# Mutating a minibinder against a DNA starvation/stationary phase protection protein

The target is the DNA starvation/stationary phase protection protein from Bacillales.

Target sequence: MYIETALNVQVANWSVLYTKLHHYHWYVKGPLFFTLHVKFEELYNEAATVVDDFAERILAIGGKPAASFKEFLELATIEEAKSGLTAEQMVESLVKDYKQIAVELKKLIALAEDNQDYGTADMATTLVENVEKTIWMLSALLAVPVTQ

Starting binder sequence: HMSPAERHRALAEELKRRLRRASQDPDEEFLYLATLEKVLAYNGIAEARERLGRAIRERAGPVEAGERILSEMSLRNLEIFSRALEVVFSQ

The predicted pose of the binder on its target:
């Protein structure tokens, strides 16, 4: 896989994730509404930053970033949001997506290092560390006992 | 040997200290407050949950709101919450 292609998969994934997180932000209900409503907003703002950072990296290495919904859906490896999920199911969906993104980012790091593209490797390394922390936080919420 | 009232106060104060420590890291603060919201919701403490939720959404003193709520909670609900925190932070 070429570095430009791997970067464009991430532009697409984070674009799909941006919209998924908005969907969850609007529709989340139940016991964790207040904290998840705010957290999903924080996460979609982060996703917007990631899209821009990766698109600009593609430009910096002489490539062409994906820039349409059609291209995002064709390239993305994560799925669009399903309707009607519970808050727990929304969190489970995000954990799955972030785990897939983490795997892909680790492959991108190795590919970038092999090609002496240390700028891309550094960028992806910083992102995977943040993604792993997000996975930890979201996963911890699923394990909560709430009664005696 | 502590009386029930002393155990209640000691647990509430311990949980407030943990909140203050968690508040030094945004991710830990999130986990603490999300756990508190979940416990309040599942145990029917709707008025406190709404006060916490407004403070979180408005970014208007959520740590202070959490501390007031911990002072108001029954010993039973504090024990439920304490156990939930141990599970969450052991992940």
């Amino acid at each position: 896989m070429y570095i430009e292609t791997a970067l464009n998969v991430q532009v697409a994934n984070w674009s799909v994730l941006y919209t998924k997180l908005h969907h969850y932000h609007w529709y989340v209900k139940g016991p964790l509404f207040f904290t998840l409503h705010v957290k999903f907003e924080e996460l979609y703002n982060e996703a917007a930053t990631v899209v821009d950072d990766f698109a600009e990296r593609i430009l910096a290495i002489g490539g062409k970033p994906a820039a349409s919904f059609k291209e995002f859906l064709e390239l993305a490896t994560i799925e669009e949001a399903k309707s009607g999920l519970t808050a727990e199911q929304m969190v489970e969906s995000l954990v799955k997506d972030y785990k897939q993104i983490a795997v892909e980012l680790k492959k991108l790091i190795a590919l970038a290092e092999d090609n002496q593209d240390y700028g891309t490797a550094d960028m992806a390394t910083t992102l995977v560390e943040n993604v792993e922390k997000t996975i930890w936080m979201l996963s911890a919420l699923l394990a909560v006992p709430v009664t005696q | 040997h502590m009386s029930p009232a002393e155990r209640h106060r000691a647990l509430a104060e311990e949980l407030k200290r943990r909140l203050r420590r968690a508040s030094q890291d945004p991710d830990e603060e999130f986990l603490y407050l999300a756990t508190l919201e979940k416990v309040l919701a599942y145990n029917g403490i709707a008025e406190a949950r709404e006060r916490l939720g407004r403070a979180i959404r408005e970014r208007a003193g959520p740590v202070e709101a959490g501390e007031r709520i911990l002072s108001e909670m029954s010993l039973r609900n504090l024990e439920i919450f304490s156990r939930a925190l141990e599970v969450v932070f052991s992940q």

Every structure and every verdict on binding here is a computed prediction, not a measurement.

## Step 1: Glu37 to Leu

Glu37, on the binder's second helix, lies against target Pro31, Leu32 and Phe34. It hydrogen-bonds to the target backbone at Phe34 and Thr35, and to that threonine's side chain.

With leucine here the design ranks worse, so the starting sequence remains the baseline. Leu37 touches only target Thr35. A hydrocarbon side chain cannot accept hydrogen bonds, which probably makes it a poor partner for this exposed backbone.

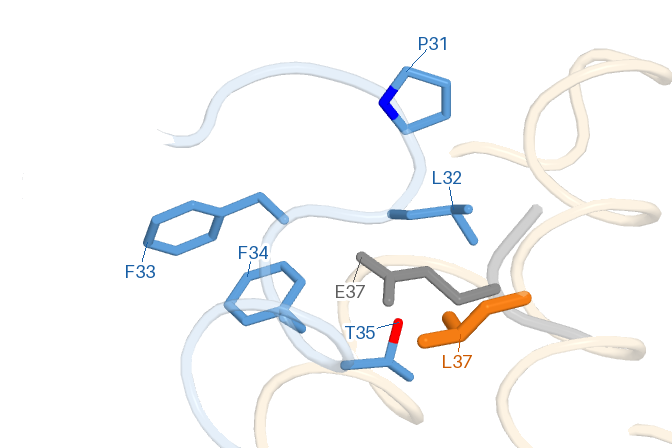
Binder Glu37 to Leu, with the old side chain in gray, the new one in orange and target Pro31 through Thr35 in blue. Here and below, any dashes link polar atoms that lie close in one sampled model; the text counts only contacts that most of the models share.

## Step 2: Asp25 to Trp

Asp25 sits in a binder loop and forms a salt bridge with target Lys133.

The tryptophan version ranks about the same and is not kept. Trp25 finds no lasting contact with the target, which suggests that this salt bridge contributes little.

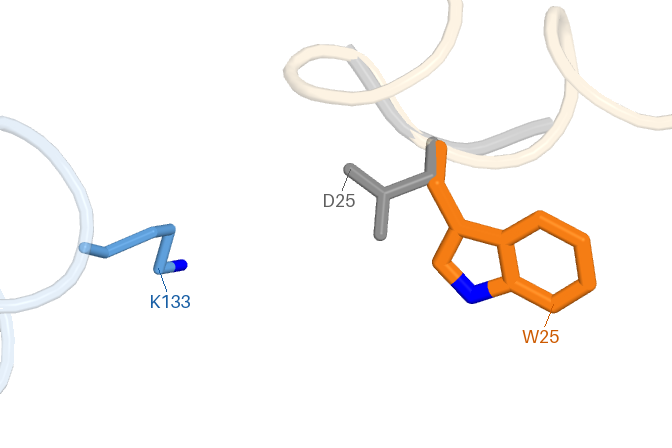
Binder Asp25 to Trp, shown with target Lys133.

## Step 3: Val88 to Ala

On the binder's fifth helix, Val88 rests against target Val144.

Alanine ranks far better, and this design becomes the baseline. Ala88 only grazes target Ala140 and Val144. Elsewhere, binder Phe30 gains target Leu36, while binder Arg59 loses its salt bridge to target Glu42. The contacts alone do not explain so large a gain, though a smaller side chain may let the surrounding surfaces settle together.

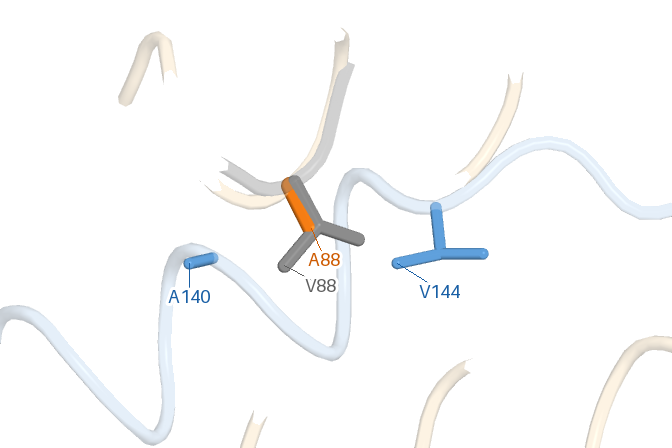
Binder Val88 to Ala, shown with target Ala140 and Val144.

## Step 4: Phe30 to Val

Phe30 extends from the binder's second helix across target Thr35, Leu36, Lys39, Met137 and Leu141.

The mutant ranks far worse and is dropped. Val30 retains only target Lys39 and Met137, and binder Ala34 loses target Leu141. Valine is hydrophobic too, but it appears too short to cover the patch that the ring spans.

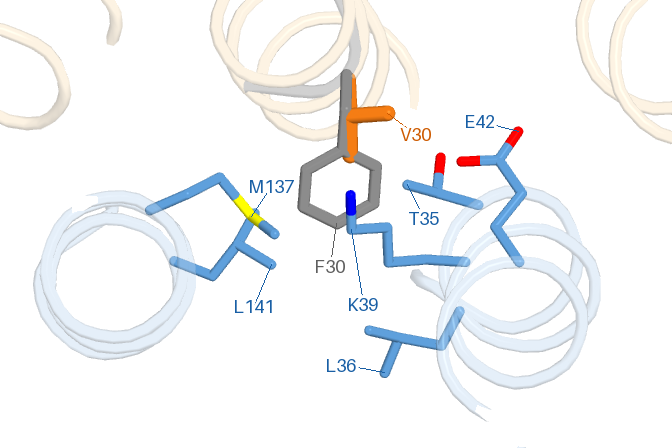
Binder Phe30 to Val, shown with target Thr35, Leu36, Lys39, Met137 and Leu141.

## Step 5: Glu37 to Asp

In the current baseline, binder Glu37 touches target Pro31, Leu32, Phe34 and Thr35. Its hydrogen bonds reach the target backbone from Phe33 to Thr35, as well as the threonine hydroxyl.

Aspartate ranks worse, leaving the baseline unchanged. Asp37 still meets target Thr35, but the hydrogen bonds are gone. Because the charge is the same, the likely cause is reach: the side chain is one methylene group shorter.

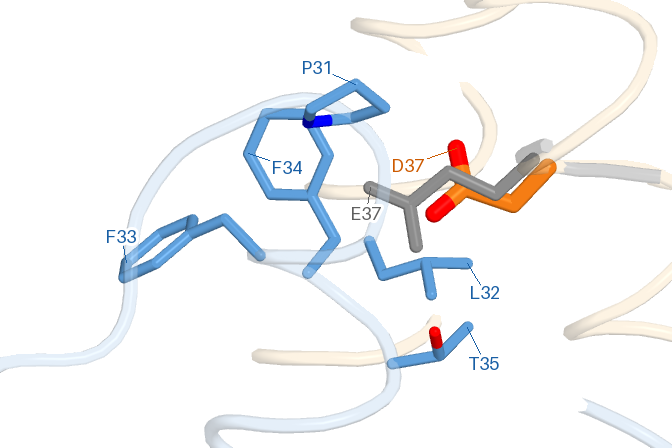
Binder Glu37 to Asp, shown with target Pro31 through Thr35.

## Step 6: Phe30 to Met

The ring of binder Phe30 links target Thr35, Leu36 and Lys39 on one helix with Met137 and Leu141 on another.

With methionine the design ranks worse, so phenylalanine stays. Met30 contacts only target Thr35. A long, flexible hydrophobic chain seems unable to stand in for a broad, rigid ring here.

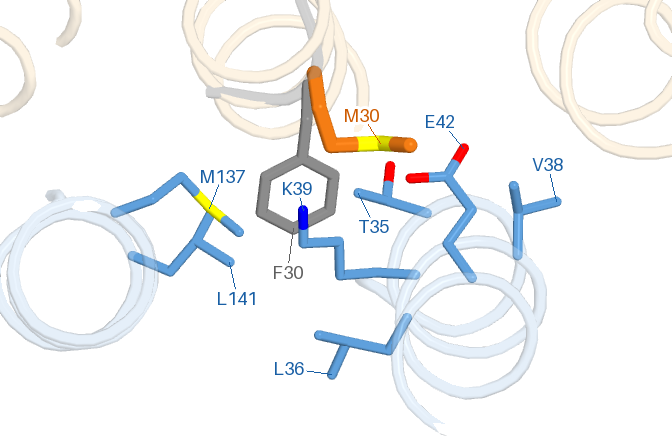
Binder Phe30 to Met, shown with target Thr35, Leu36, Lys39, Met137 and Leu141.

## Step 7: Glu37 to Leu

This mutation is now made on the baseline carrying Ala88, where binder Glu37 hydrogen-bonds to target Phe33, Phe34 and Thr35.

It ranks far worse and is discarded. Leu37 again touches only target Thr35, and binder Arg49 loses target Phe34. These target residues begin a helix, where backbone NH groups lack their usual partners. A carboxylate can cap them and leucine cannot, which plausibly explains the drop.

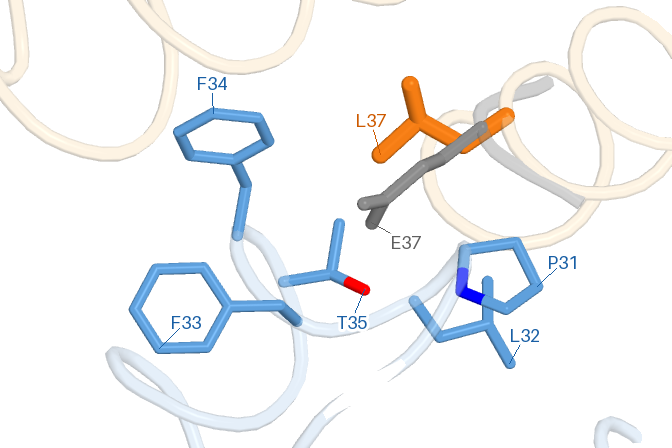
Binder Glu37 to Leu, shown with target Pro31 through Thr35.

## Step 8: Gly53 to Ser

Gly53, on the binder's third helix, makes only glancing contact with target Phe34.

The serine variant ranks far worse and is set aside. Ser53 now presses on target Phe34, but binder Phe30, Ala34 and Glu37 lose target Leu36, Thr35 and Pro31, respectively. Even a small side chain may act as a wedge here.

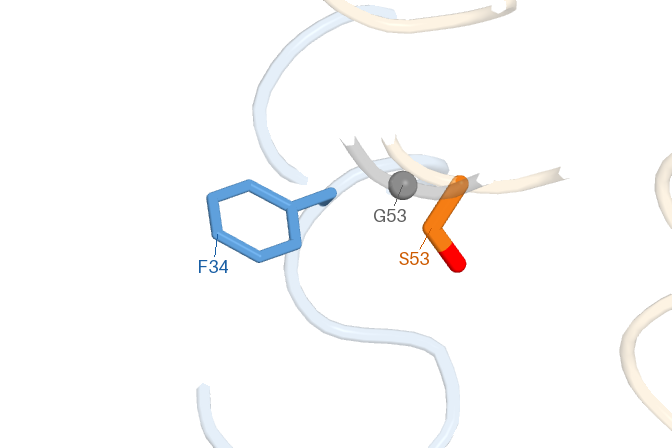
Binder Gly53 to Ser, shown with target Phe34.

## Step 9: Gly53 to Val

Valine puts a branched, nonpolar group where binder Gly53 just brushes target Phe34.

This design also ranks far worse, and glycine remains. Val53 contacts target Phe34, while binder Glu37 loses both its packing and its backbone hydrogen bond with that residue. Since polar and nonpolar replacements both fare badly, the constraint is probably space for the target's ring.

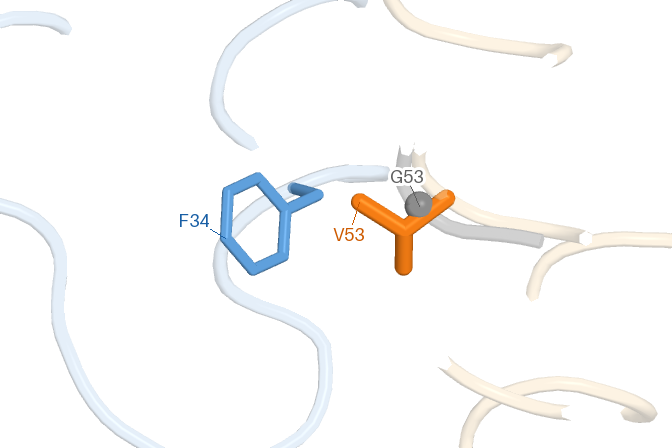
Binder Gly53 to Val, shown with target Phe34.

## Step 10: Lys38 to Tyr

Lys38, on the binder's second helix, lies along target Leu32, Val144 and Val146 and hydrogen-bonds to the target backbone at Leu141 and Val144.

The ranking is essentially unchanged, and the baseline keeps lysine. Tyr38 preserves the nonpolar contacts and adds target Pro31, but gives up the hydrogen bonds. The gain and the loss may roughly cancel.

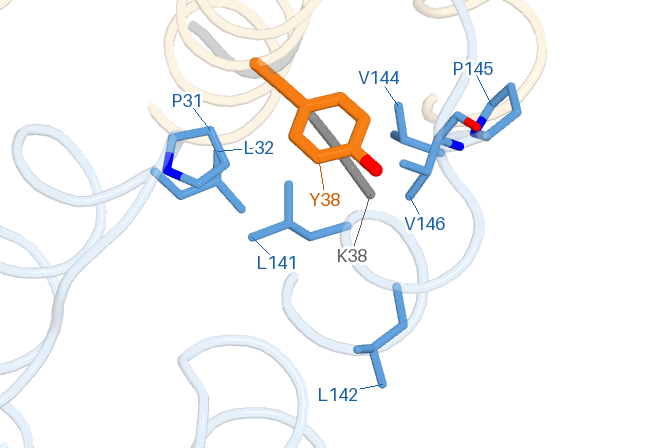
Binder Lys38 to Tyr, shown with target Pro31, Leu32, Leu141, Val144 and Val146.

## Step 11: Asp27 to Tyr

Early in the binder's second helix, Asp27 forms salt bridges with target Lys39 and Lys133 and also touches target Met137.

Tyrosine ranks better and joins the baseline. Tyr27 lies against target Lys133, Thr134 and Met137, with no salt bridges. Lysine offers a hydrocarbon stem as well as a charge, so covering this surface with a ring may be worth more than ion pairs that compete with water.

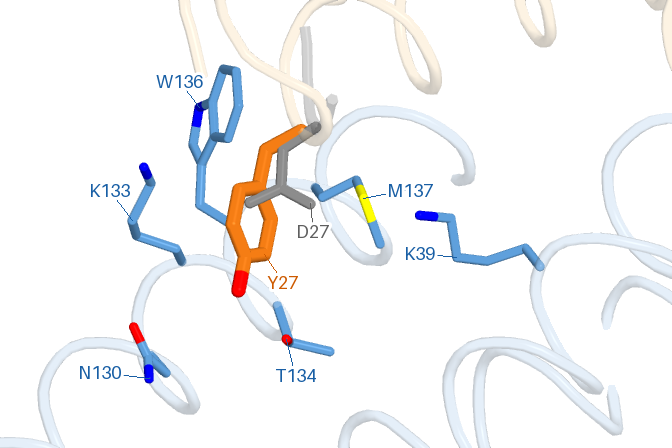
Binder Asp27 to Tyr, shown with target Lys39, Lys133, Thr134 and Met137.

## Step 12: Glu37 to Asp

With Tyr27 in the binder, Glu37 still nestles among target Pro31, Leu32, Phe34 and Thr35, hydrogen-bonding to the phenylalanine and threonine.

Once more aspartate ranks worse and is not adopted. Asp37 keeps only a contact with target Thr35, without hydrogen bonds, again pointing to insufficient length.

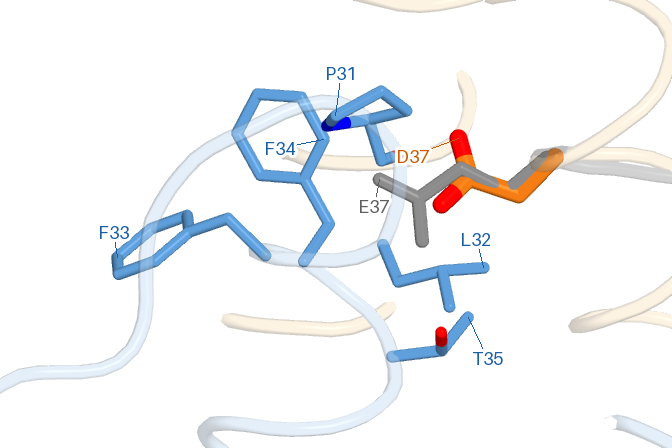
Binder Glu37 to Asp, shown with target Pro31 through Thr35.

## Step 13: Arg49 to Asp

From the binder's third helix, Arg49 hydrogen-bonds to the backbone of target Gly30 and Pro31 and leans on target Pro31 and Phe34.

Reversing the charge ranks worse, so arginine stays. Asp49 has no stable target contact, and binder Glu37 loses its packing against target Pro31 and Phe34. Aspartate is short and cannot donate hydrogen bonds to backbone carbonyls, and either shortcoming could matter.

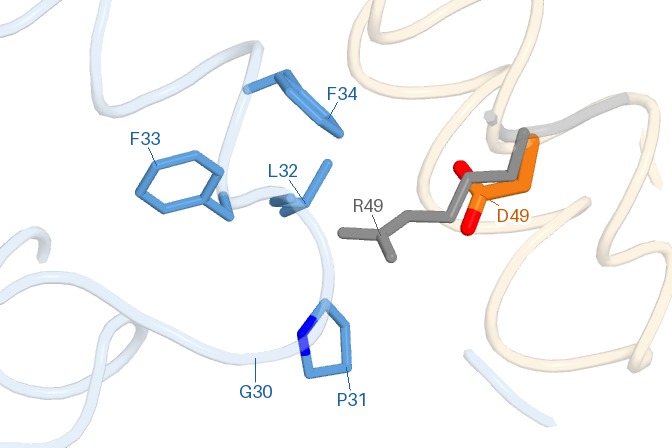
Binder Arg49 to Asp, shown with target Gly30 through Phe34.

## Step 14: Arg57 to Met

Arg57, further along the binder's third helix, only skims target Phe33, Phe34, His37 and Val38.

The methionine design ranks better and takes over as the baseline. Met57 settles against target Phe34 and Val38, and binder Glu37 regains its hydrogen bond to the backbone of target Phe33. This largely nonpolar patch probably suits an uncharged side chain that sheds water easily.

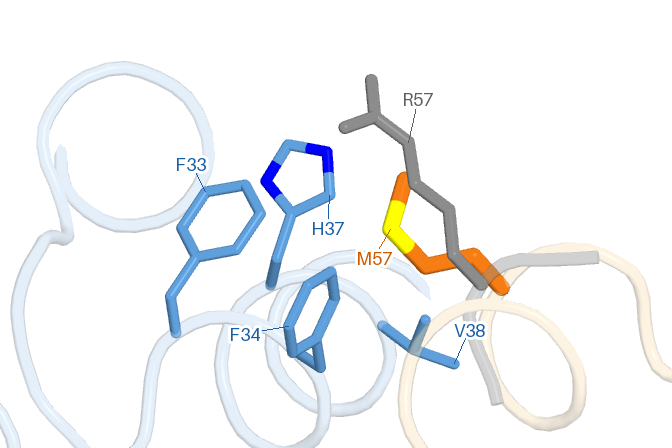
Binder Arg57 to Met, shown with target Phe33, Phe34, His37 and Val38.

## Step 15: Thr35 to Val, Tyr42 to Glu and Ala60 to Ser

On the binder's second helix, Thr35 touches target Val144, and Tyr42 touches target Pro31 and Val146. Binder Ala60, in a loop, has no persistent target contact.

Together the mutations rank better, and all three enter the baseline. Binder Val35 lightly brushes target Leu141 and Val144, and binder Ser60 remains without a target partner. Binder Glu42 keeps the tyrosine's contacts and adds hydrogen bonds to the backbone and side chain of target Thr147, which binder Val39 and Asn43 now also reach. Engaging this loop may help, but the mutations come together, so none can be credited alone.

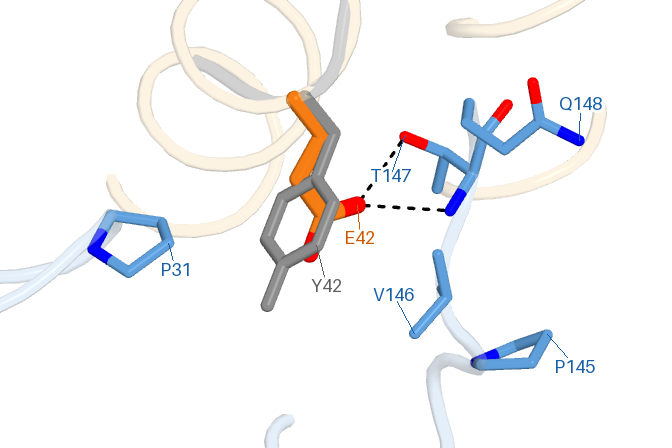
Binder Tyr42 to Glu, shown with target Pro31 and Pro145 through Gln148.

## Step 16: Ala88 to Glu

Ala88, on the binder's fifth helix, sits just within reach of target Ala140 and Val144.

Glutamate ranks far worse and is rejected. Glu88 contacts target Ala140, Leu141 and Val144 and hydrogen-bonds to the leucine's backbone, yet binder Glu28, Ala34 and Lys38 lose target Trp136, Leu141 and Val144, respectively. Valine also ranks well below alanine here, so crowding is the likely common cause, perhaps worsened by burying a charge.

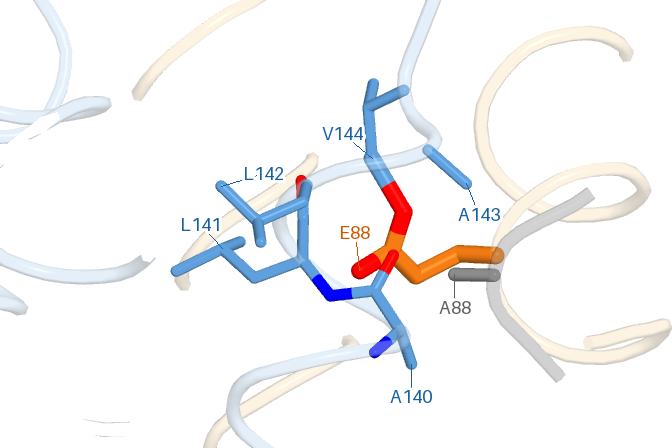
Binder Ala88 to Glu, shown with target Ala140 through Val144.

## Step 17: Glu37 to Asn

Binder Glu37 continues to cap the target backbone from Phe33 to Thr35 while touching target Pro31 and Leu32.

With asparagine the design ranks far worse, and the baseline stands. Asn37 makes only faint contact with target Pro31, Phe34 and Thr35, and binder Arg49 loses its hydrogen bond to target Pro31. Being shorter and neutral, asparagine apparently cannot reproduce the cap.

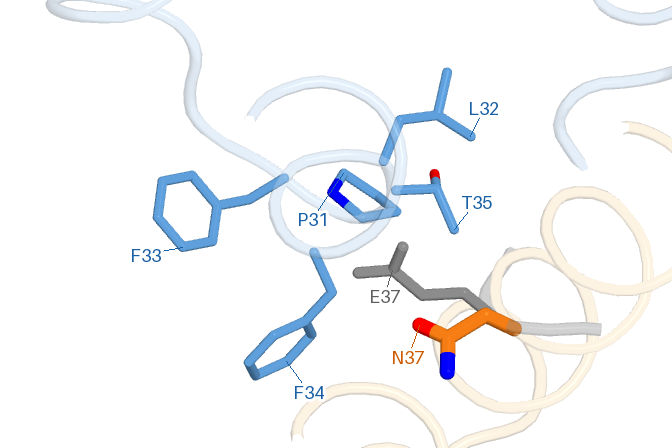
Binder Glu37 to Asn, shown with target Pro31 through Thr35.

## The resulting design

The best design is the baseline from step 15, which ranks far better than the start and has a confidently predicted interface. It carries Asp27 to Tyr, Thr35 to Val, Tyr42 to Glu, Arg57 to Met, Ala60 to Ser and Val88 to Ala.

Final binder sequence: HMSPAERHRALAEELKRRLRRASQDPYEEFLYLAVLEKVLAENGIAEARERLGRAIMERSGPVEAGERILSEMSLRNLEIFSRALEVAFSQ

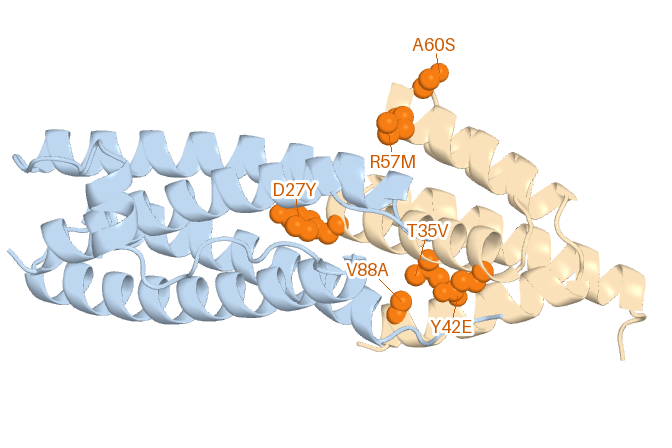
The whole final complex, with the target in pale blue, the binder in pale orange and the side chains that differ from the start as orange spheres.

## What this target wants from a binder

The predictions favor an interface anchored by binder Glu37 and Phe30. Glutamate seems to have the length and chemistry to cap the target helix at Phe33 to Thr35, and Leu, Asp and Asn all rank below it. Phenylalanine spans the patch around target Leu36, Met137 and Leu141 more fully than Val or Met. Binder Arg49 supports these anchors by reaching the backbone of target Gly30 and Pro31, and is preferred to Asp.

Around this core, the predictions favor uncharged packing at two sites: binder Tyr27 against target Lys133 and Met137, and binder Met57 beside target Phe34. Hydrogen bonds from binder Glu42 to target Thr147 may also help, though that mutation is never tested alone.

Where the fit looks tight, the predictions prefer small residues, namely glycine at binder position 53 and alanine at 88. The things to avoid are shortening the anchors, removing their hydrogen bonds and enlarging these small residues, whose new contacts tend to cost others elsewhere in the modelled interface.